# Design review: an antibody Fv against a HigB family toxin

The starting design is an antibody Fv modelled across a helix and a neighbouring strand of its target, a type II toxin-antitoxin system HigB family toxin from Cyanophyceae.

Target sequence: MLLWYERTTENDFAGLTEVRQVFPSTDGVGNFVVFNIGGNKYRLITYIDWAAQFVFIRAVLTHAEYDKEAWKNDDWYQSS

Starting design: VH: EVQLVESGGGLVQPGGSLRLSCAASGFTLSYYQMHWVRQSPGKGLEWVARIVPLFGVTRYADSVKGRFTISADTSKNTAYLQMNSLRAEDTAIYYCSRGKGVPSAAFDYWGQGTLVTVSS VL: DIQMTQSPILLSASVGDRVTITCRASQDVRRSVAWYQQRTNGSPRLLIYSASSLQSGVPSRFSGSRSGTDFTLTISSLQPEDEADYYCQQERSSPLTFGAGTKVEIK

Co-folded model of the target and the binder:
Amino acid sequence: MLLWYERTTENDFAGLTEVRQVFPSTDGVGNFVVFNIGGNKYRLITYIDWAAQFVFIRAVLTHAEYDKEAWKNDDWYQSS
Amino acid sequence: EVQLVESGGGLVQPGGSLRLSCAASGFTLSYYQMHWVRQSPGKGLEWVARIVPLFGVTRYADSVKGRFTISADTSKNTAYLQMNSLRAEDTAIYYCSRGKGVPSAAFDYWGQGTLVTVSS
Amino acid sequence: DIQMTQSPILLSASVGDRVTITCRASQDVRRSVAWYQQRTNGSPRLLIYSASSLQSGVPSRFSGSRSGTDFTLTISSLQPEDEADYYCQQERSSPLTFGAGTKVEIK
Repeated sequence: MLLWYERTTENDFAGLTEVRQVFPSTDGVGNFVVFNIGGNKYRLITYIDWAAQFVFIRAVLTHAEYDKEAWKNDDWYQSS
Repeated sequence: EVQLVESGGGLVQPGGSLRLSCAASGFTLSYYQMHWVRQSPGKGLEWVARIVPLFGVTRYADSVKGRFTISADTSKNTAYLQMNSLRAEDTAIYYCSRGKGVPSAAFDYWGQGTLVTVSS
Repeated sequence: DIQMTQSPILLSASVGDRVTITCRASQDVRRSVAWYQQRTNGSPRLLIYSASSLQSGVPSRFSGSRSGTDFTLTISSLQPEDEADYYCQQERSSPLTFGAGTKVEIK
């Protein structure tokens, strides 16, 4: 988890393409950006305001919790 | 709704200690940056400390390094500021605030503040 | 440390006036500047973040802009409830630092 914070602090990302250069396994799911962290133990569910360069952490989930898709009930989530 | 409530302020002599609490509700504290910011007539608004509990990150202003410790108890959704070796210049209203995102911090919610007075 | 030099210290204006407050960073902070309002006996309230992004729930008469290391907060038509102190803050690097404040008074 600390490595993700350090890399995110060190970089300005214009979009998902730039994020994937630093975090290759990153997925865009609707308007959320999902990171694999902790040696692939967890999914970090985020919303990114690209213009403001703010990353908002919405949840930290195990793979099993992520697969249940309850995180899509987040008020911030938009499927397209 | 998001709320932050500070407590633990009071009158203390120089060299003394206080522990401030910041009880958070309406959000998961560990996912955010939590900060202490103080305000005094002589120095205005002054950032004191930051914790990002999810990542185990803490940062301190030089004026408080070695004397103050920021911490969080995620099970109580509460942040703390342990203040040791207090000095007259630490007299201020202490606010806890939430950083809007990561890594940059705009403080989108603030508590009501708790007064710390350091005087003999 | 990055210094934030805010001006004016005091601004007196009438309801309906356009009000501009400026803040200069002592070094490059990119867009990482926030603006706060603090009414008498109140806590600071976020108005603008990332130089020009309006915080949710803040009236659209508030706006922010950047030119290099110079940042401005503008109130397009001053309202009675806008009487307050205003602070800029750089969000780029520790220690996070604030301007000294601008008191806005209604004539």

Numbering is sequential along each chain, not by an antibody scheme, and binder residues are marked VH or VL. CDR-H3 lies along the strand, where VH V102 forms a backbone hydrogen bond with target V55. CDR-H2 covers a hydrophobic patch made of target M1, W4, Y5, I57 and V60, and VH Y31 rests against target I57 through V60. VL Y49 and VL S50 meet the target around A52, while VL R30 and VL R92 form salt bridges with target D12.

All structures and binding changes here are computed by a predictive model, not measured. Each design is made from, and compared with, the best one so far, called the template.

## 1. VH F55I and VL Y49R

VH F55 sits among target M1, W4, Y5 and I57, and the framework residue VL Y49 lies against target A52 and F54. With isoleucine and arginine in their places, predicted binding is far weaker, and the template stays. The model cannot place this design reliably. Losing aromatic cover on two patches is a plausible cause, but neither mutation can be singled out.

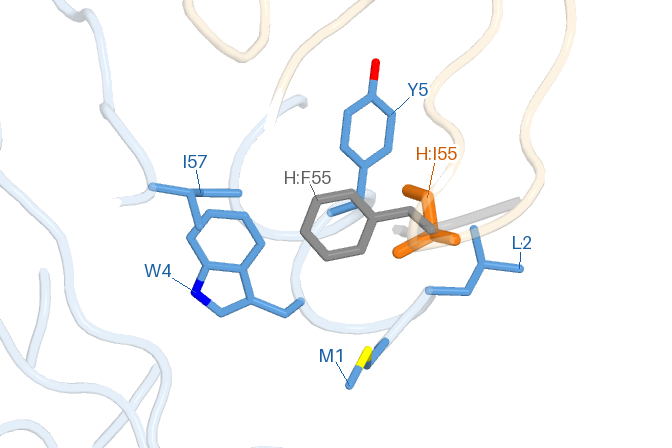
VH F55I overlaid on the template's pose near target M1, W4, Y5 and I57, with the old side chain gray, the new one orange and target residues blue. The close-ups each come from a single predicted structure, whose polar contacts are dashed; the description keeps to bonds found in a majority of the models.

## 2. VH P103T and VL S53F

In CDR-H3, VH P103 contacts target T9, while VL S53 in CDR-L2 only grazes target A52. The double mutant scores far above the template and replaces it.

VH T103 keeps target T9 and adds contact with V55, including a hydrogen bond to its backbone. VL F53 covers target A51 and A52. Nearby, VH Q33 and the VH V102 backbone gain hydrogen bonds to target Y5, although VH A106 leaves target F54. Removing proline may let the loop settle while phenylalanine buries more surface; their shares of the gain are unknown.

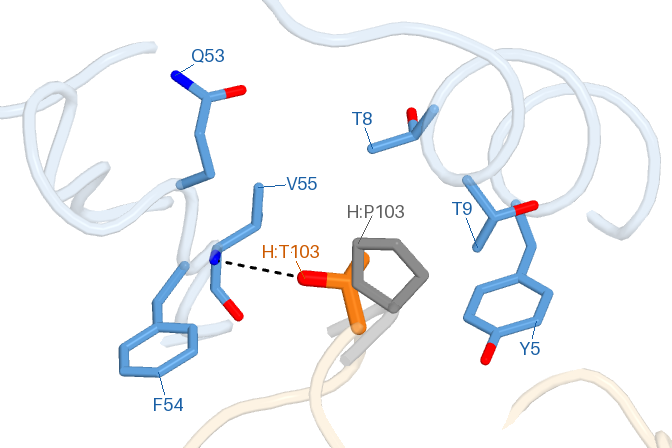
VH P103T beside target Y5, T8, T9 and V55.

## 3. VH Y31I and VH G101F

These mutations shrink VH Y31, which spans target I57 through V60, and add a ring at VH G101, which brushes target V55 and F56. The design ranks far lower and is dropped. No dependable pose emerges, so lost tyrosine contacts and crowding against the strand are only possible explanations.

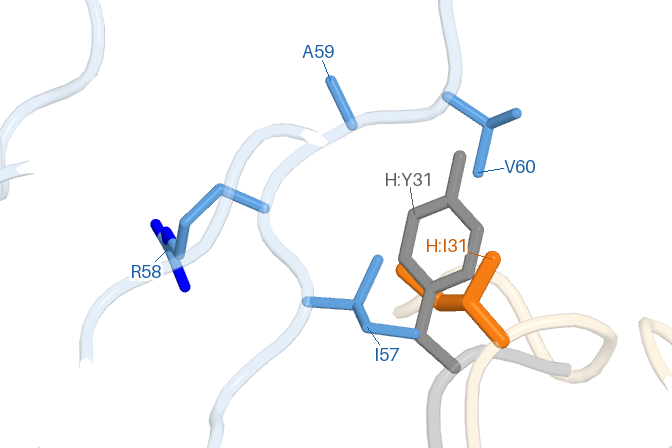
VH Y31I with target I57, R58, A59 and V60.

## 4. VH V52A and VH T103A

Alanine replaces both VH V52, which touches target Y5, and VH T103, which meets target T9 and V55. Predicted affinity is much lower, and the template is kept. The binding geometry is too uncertain to read. Both mutations trim branched side chains facing the helix, which may leave it poorly supported.

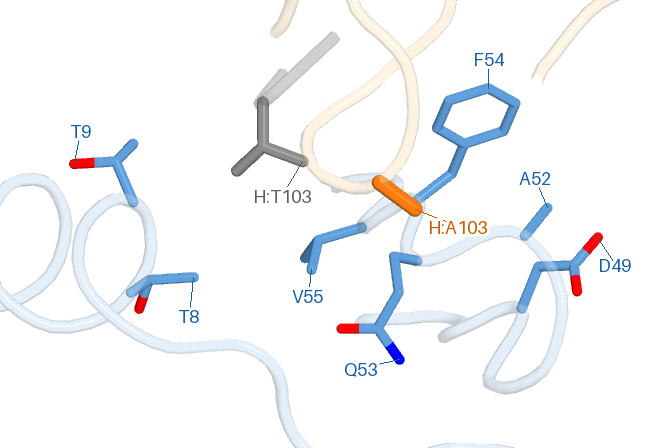
VH T103A overlaid on the template's pose, near target T8, T9, F54 and V55.

## 5. VH S104R

VH S104, a small CDR-H3 residue against target F54, becomes arginine. Predicted binding is stronger, and this design becomes the template.

VH R104 retains the F54 contact and hydrogen bonds to the backbone of target A52 and Q53. Arginine probably suits the site because its long stem can lie on the ring while its tip reaches backbone carbonyls. VH T103 loses its hold on target V55, so that interaction appears dispensable.

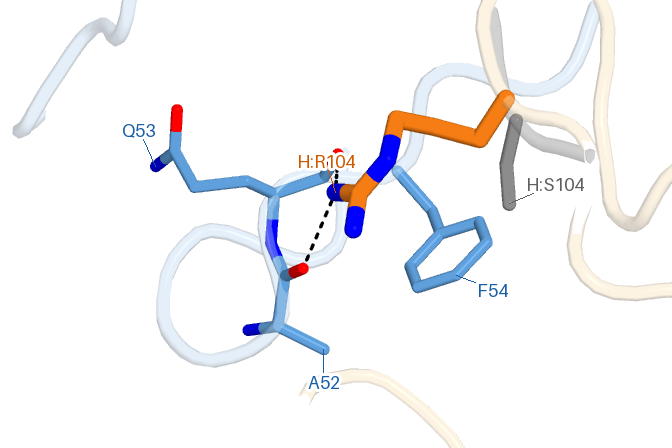
VH S104R next to target A52, Q53 and F54.

## 6. VH Y31R and VL Y49L

Two tyrosines change: VH Y31, along target I57 through V60, and VL Y49, over target A52 and F54. The result scores below the template and is set aside. VH R31 touches target I57 and hydrogen bonds to the R58 backbone but leaves A59 and V60, while VL L49 keeps only target F54. Reduced coverage at either site could account for the decline.

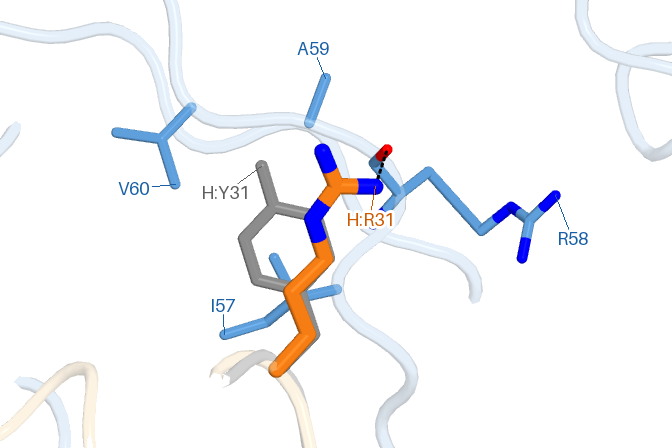
VH Y31R alongside target I57 through V60.

## 7. VH L54H and VH K100F

In the template, VH L54 contacts target M1 and V60, and VH K100 lies across target F54 and F56. Substituting histidine and phenylalanine makes predicted binding far weaker, so neither is kept.

VH F100 retains both aromatic partners, but VH H54 loses target V60, and VH Y31 slips off target R58 and A59. A polar ring may fit the hydrophobic patch badly, or the lysine's charge and flexibility may be missed.

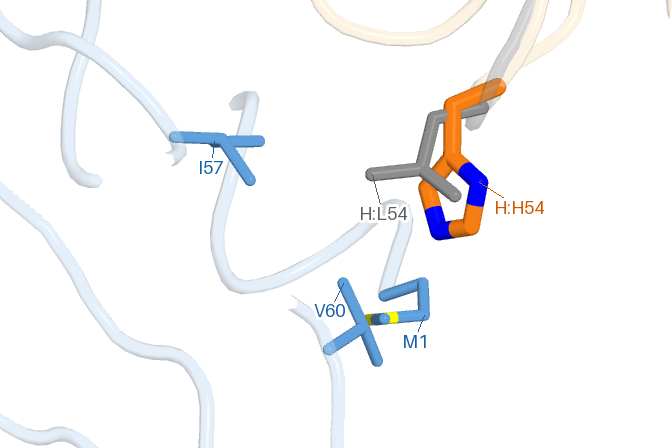
VH L54H near target M1, I57 and V60.

## 8. VH Y32R and VH T103S

VH Y32 lightly touches target F56 and R58, and VH T103 leans on target T9. With arginine and serine there, the design ranks lower and is not carried forward. Both new residues make only glancing contact, and the VH V102 backbone loses its hydrogen bond to target Y5. Threonine's methyl group may help seat CDR-H3, though a new positive charge near target R58 could also contribute.

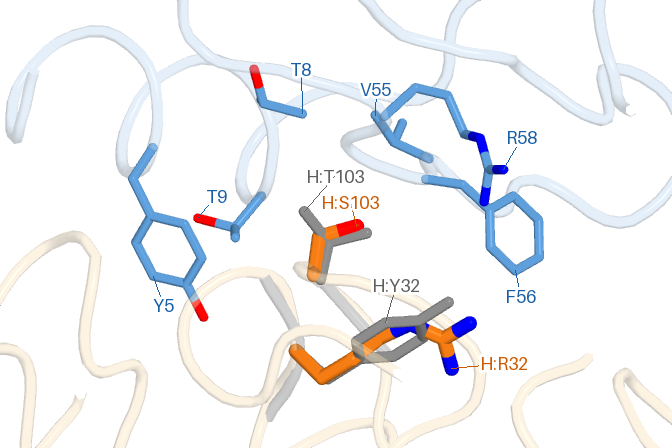
VH T103S and VH Y32R with target Y5, T9, V55, F56 and R58.

## 9. VH G101M

Methionine replaces VH G101, which skims target V55 and F56. This mutation alone puts predicted affinity far below that of the template, which stays.

VH M101 gains contact with target F54 and V55, but VH V102 loses its hydrogen bonds to target V55 and Y5, and VH Q33 loses its own to Y5. The added bulk probably pushes the loop out of register, or the backbone needs glycine's freedom. Either reading also fits design 3.

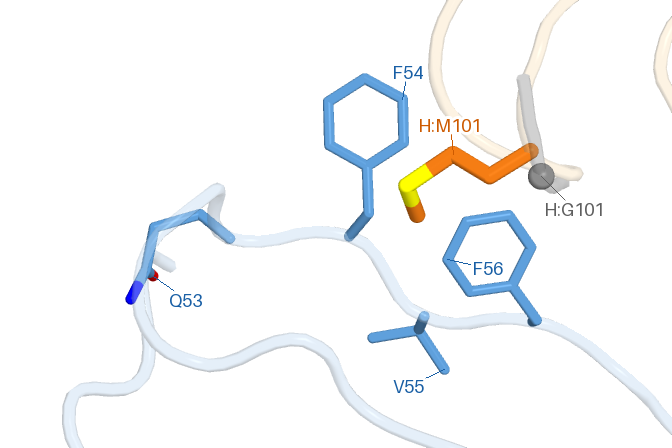
VH G101M against target Q53, F54, V55 and F56.

## 10. VH M34I

VH M34 in CDR-H1 has no persistent contact with the target. Its isoleucine variant ranks about level with the template and is not adopted. The new residue is also clear of the target, so this hydrophobic exchange seems to leave the interface undisturbed.

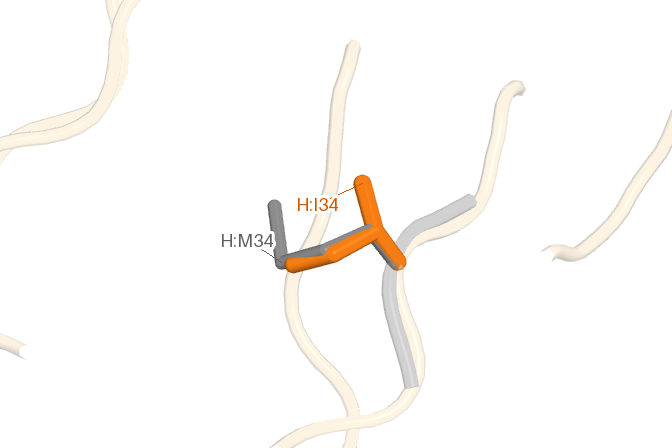
VH M34I, with no target residue close enough to draw.

## 11. VH K100R and VL L96A

VH K100 rests on target F54 and F56, whereas VL L96 in CDR-L3 makes no lasting target contact. Predicted affinity is higher with the pair of mutations, and both enter the template.

VH R100 keeps the aromatic contacts and adds a salt bridge to target D49, while VL A96 remains off the interface. Arginine's reach is the more visible explanation, but an indirect effect of the alanine cannot be excluded.

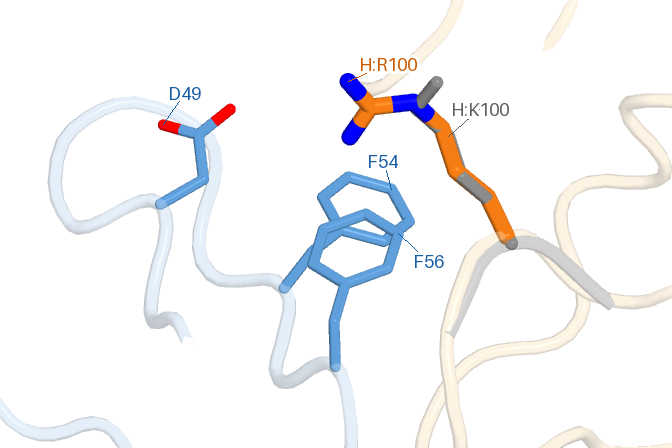
VH K100R with target D49, F54 and F56.

## 12. VL S50D

VL S50, which hydrogen bonds to the backbone of target A52, becomes aspartate. Predicted binding is essentially unchanged, and serine stays. VL D50 still touches target A52 without that bond, suggesting that the bond contributes little or that the new contact compensates.

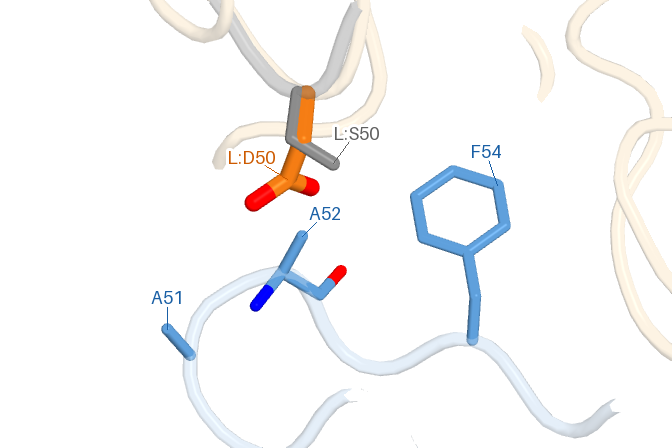
VL S50D beside target A51, A52 and F54.

## 13. VH R104N and VL R31N

Asparagine replaces VH R104, which engages target A52, Q53 and F54, and VL R31, which has no regular target partner. The design scores below the template and is discarded. VH N104 keeps only target F54, and VH R100 loses its salt bridge to target D49, though VL R92 regains one to target D12. The shorter VH side chain is the likelier cause, since it gives up the hydrogen bonds to the target backbone.

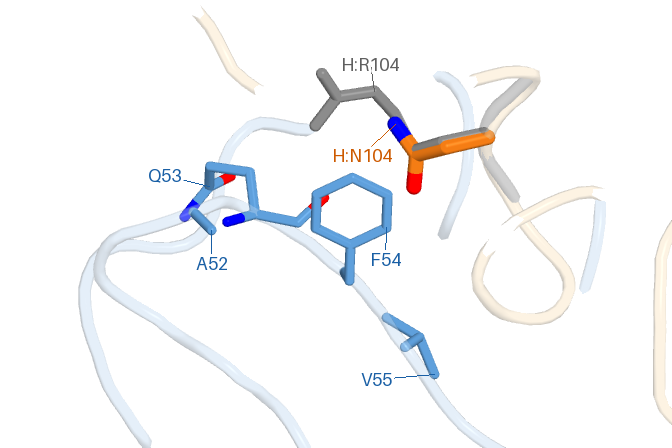
VH R104N near target A52, Q53, F54 and V55.

## 14. VH R104N

Here only VH R104 changes, at its site on target F54 and the A52 and Q53 backbone. Predicted binding is weaker, so arginine stays. VH N104 holds target F54 and the Q53 backbone but misses A52, and the salt bridges shift as in design 13. This mutation is therefore enough to cause a decline, probably because asparagine lacks arginine's reach.

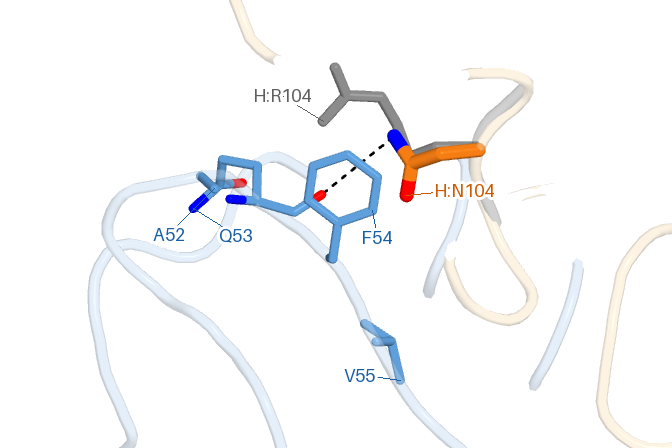
VH R104N with target A52 through V55.

## 15. VH F55L and VH R104G

Leucine replaces VH F55 amid target M1, W4, Y5 and I57, and glycine removes the VH R104 side chain from target A52, Q53 and F54. The design ranks lower, leaving the template in place.

VH L55 reaches only target M1 and Y5, VH V57 loses target Y5, and VH G104 scarcely meets target F54. Both sites shed contacts, and either may be responsible.

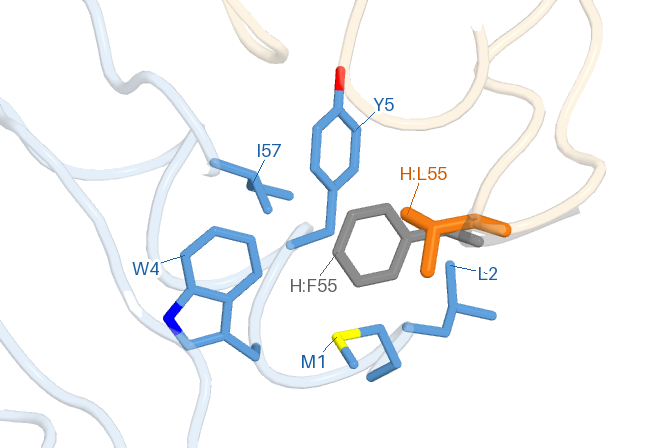
VH F55L among target M1, W4, Y5 and I57.

## 16. VH L29F and VL S32N

Neither VH L29 in CDR-H1 nor VL S32 in CDR-L1 consistently touches the target. Mutating them leaves predicted affinity about the same, and the template stands. The new residues also stay clear. VH R100 loses its salt bridge to target D49 as VL R92 gains one to target D12, so these bridges may offset each other or carry little weight.

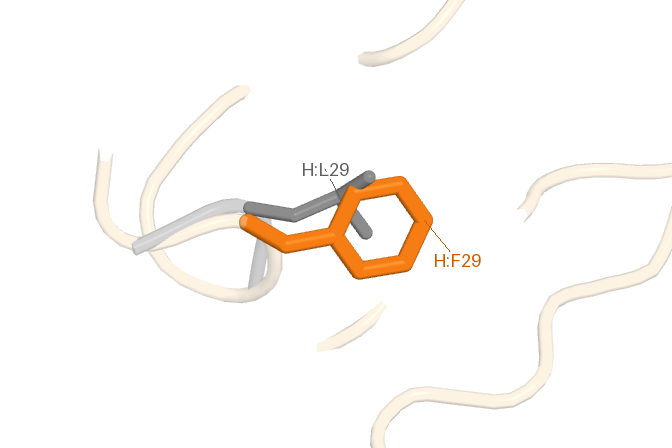
VH L29F, with no target residue near enough to show.

## 17. VH Y31H and VH V102G

VH Y31 covers target I57 through V60. VH V102 nestles among target Y5, V55 and I57, with its backbone hydrogen bonded to Y5 and V55. With histidine and glycine at these positions, the design scores far below the template and is dropped.

VH H31 retains only target I57, and VH G102 only the backbone bond to target V55. Backbone pairing apparently cannot make up for lost side-chain packing, though the two losses cannot be weighed separately.

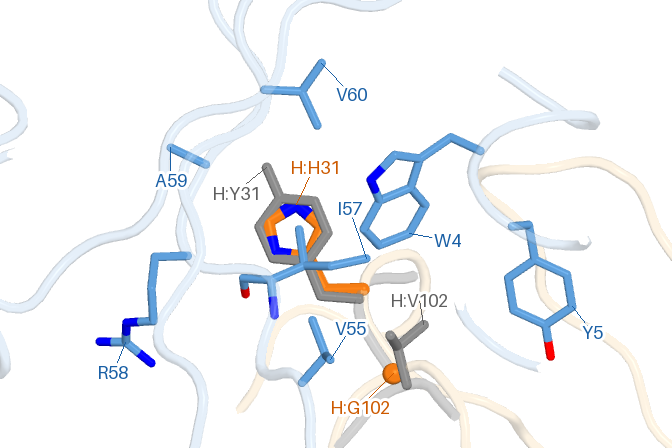
VH Y31H and VH V102G with target Y5, V55 and I57 through V60.

## 18. VH L54P and VH F55Y

At the tip of CDR-H2, VH L54 contacts target M1, I57 and V60, and VH F55 contacts target M1, W4, Y5 and I57. Proline and tyrosine give far weaker predicted binding, and the template is retained. Neither new residue maintains target contact, and CDR-H3 loses its salt bridge to target D49 and its hydrogen bond to target Y5. Proline may distort the turn, or the tyrosine hydroxyl may be hard to bury.

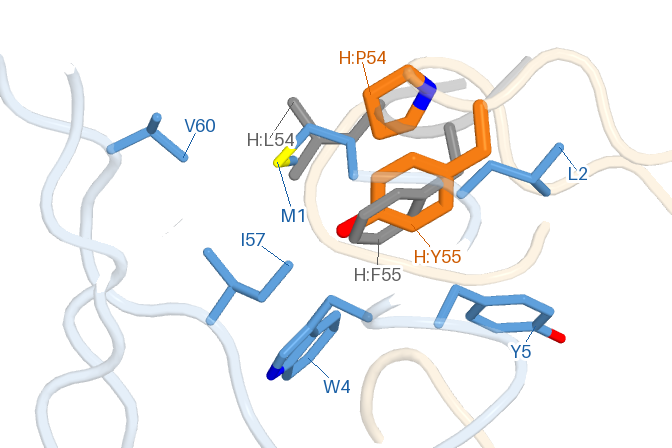
VH L54P and VH F55Y with target M1, W4, Y5, I57 and V60.

## The best design

Design 11 is the best overall, with predicted binding far stronger than that of the starting design. It carries VH K100R, VH P103T, VH S104R, VL S53F and VL L96A, and its interface is modelled with confidence.

Final sequence: VH: EVQLVESGGGLVQPGGSLRLSCAASGFTLSYYQMHWVRQSPGKGLEWVARIVPLFGVTRYADSVKGRFTISADTSKNTAYLQMNSLRAEDTAIYYCSRGRGVTRAAFDYWGQGTLVTVSS VL: DIQMTQSPILLSASVGDRVTITCRASQDVRRSVAWYQQRTNGSPRLLIYSASFLQSGVPSRFSGSRSGTDFTLTISSLQPEDEADYYCQQERSSPATFGAGTKVEIK

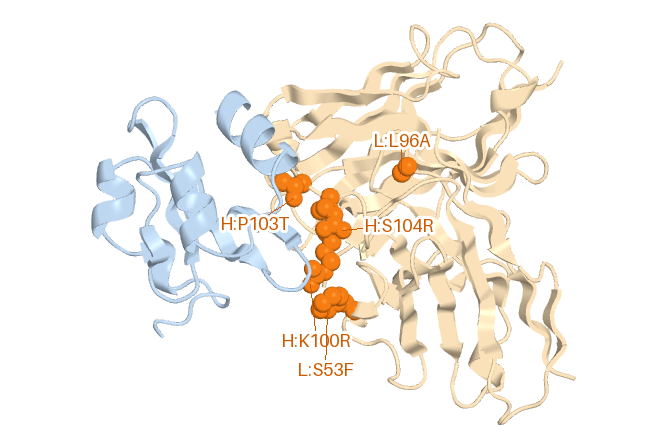
The whole final complex, with the target pale blue, the binder pale orange and side chains that differ from the start as orange spheres.

## What this target wants from a binder

The predictions favor a CDR-H3 that lies close against the target strand around V55. The clearest evidence, from single mutations, supports glycine at VH 101 and arginine at VH 104, where a long hydrogen bond donor can cross target F54 to the A52 and Q53 backbone.

The other preferences rest on paired mutations and are less certain. They point to arginine at VH 100 for target D49, F54 and F56, valine at VH 102 between helix and strand, and threonine at VH 103 against target T9. Around this loop, the predictions favor hydrophobic and aromatic cover: VH L54 and VH F55 on the patch around target M1 and I57, VH Y31 along target I57 through V60, and VL Y49 and VL F53 around target A52.

They disfavor bulk at VH 101, short side chains at VH 104, trimming VH 102 or VH 103, replacing VH Y31, and smaller or more polar residues at the CDR-H2 tip. The mutations tried at VH 29, VH 34, VL 32 and VL 50 are tolerated but bring no predicted gain.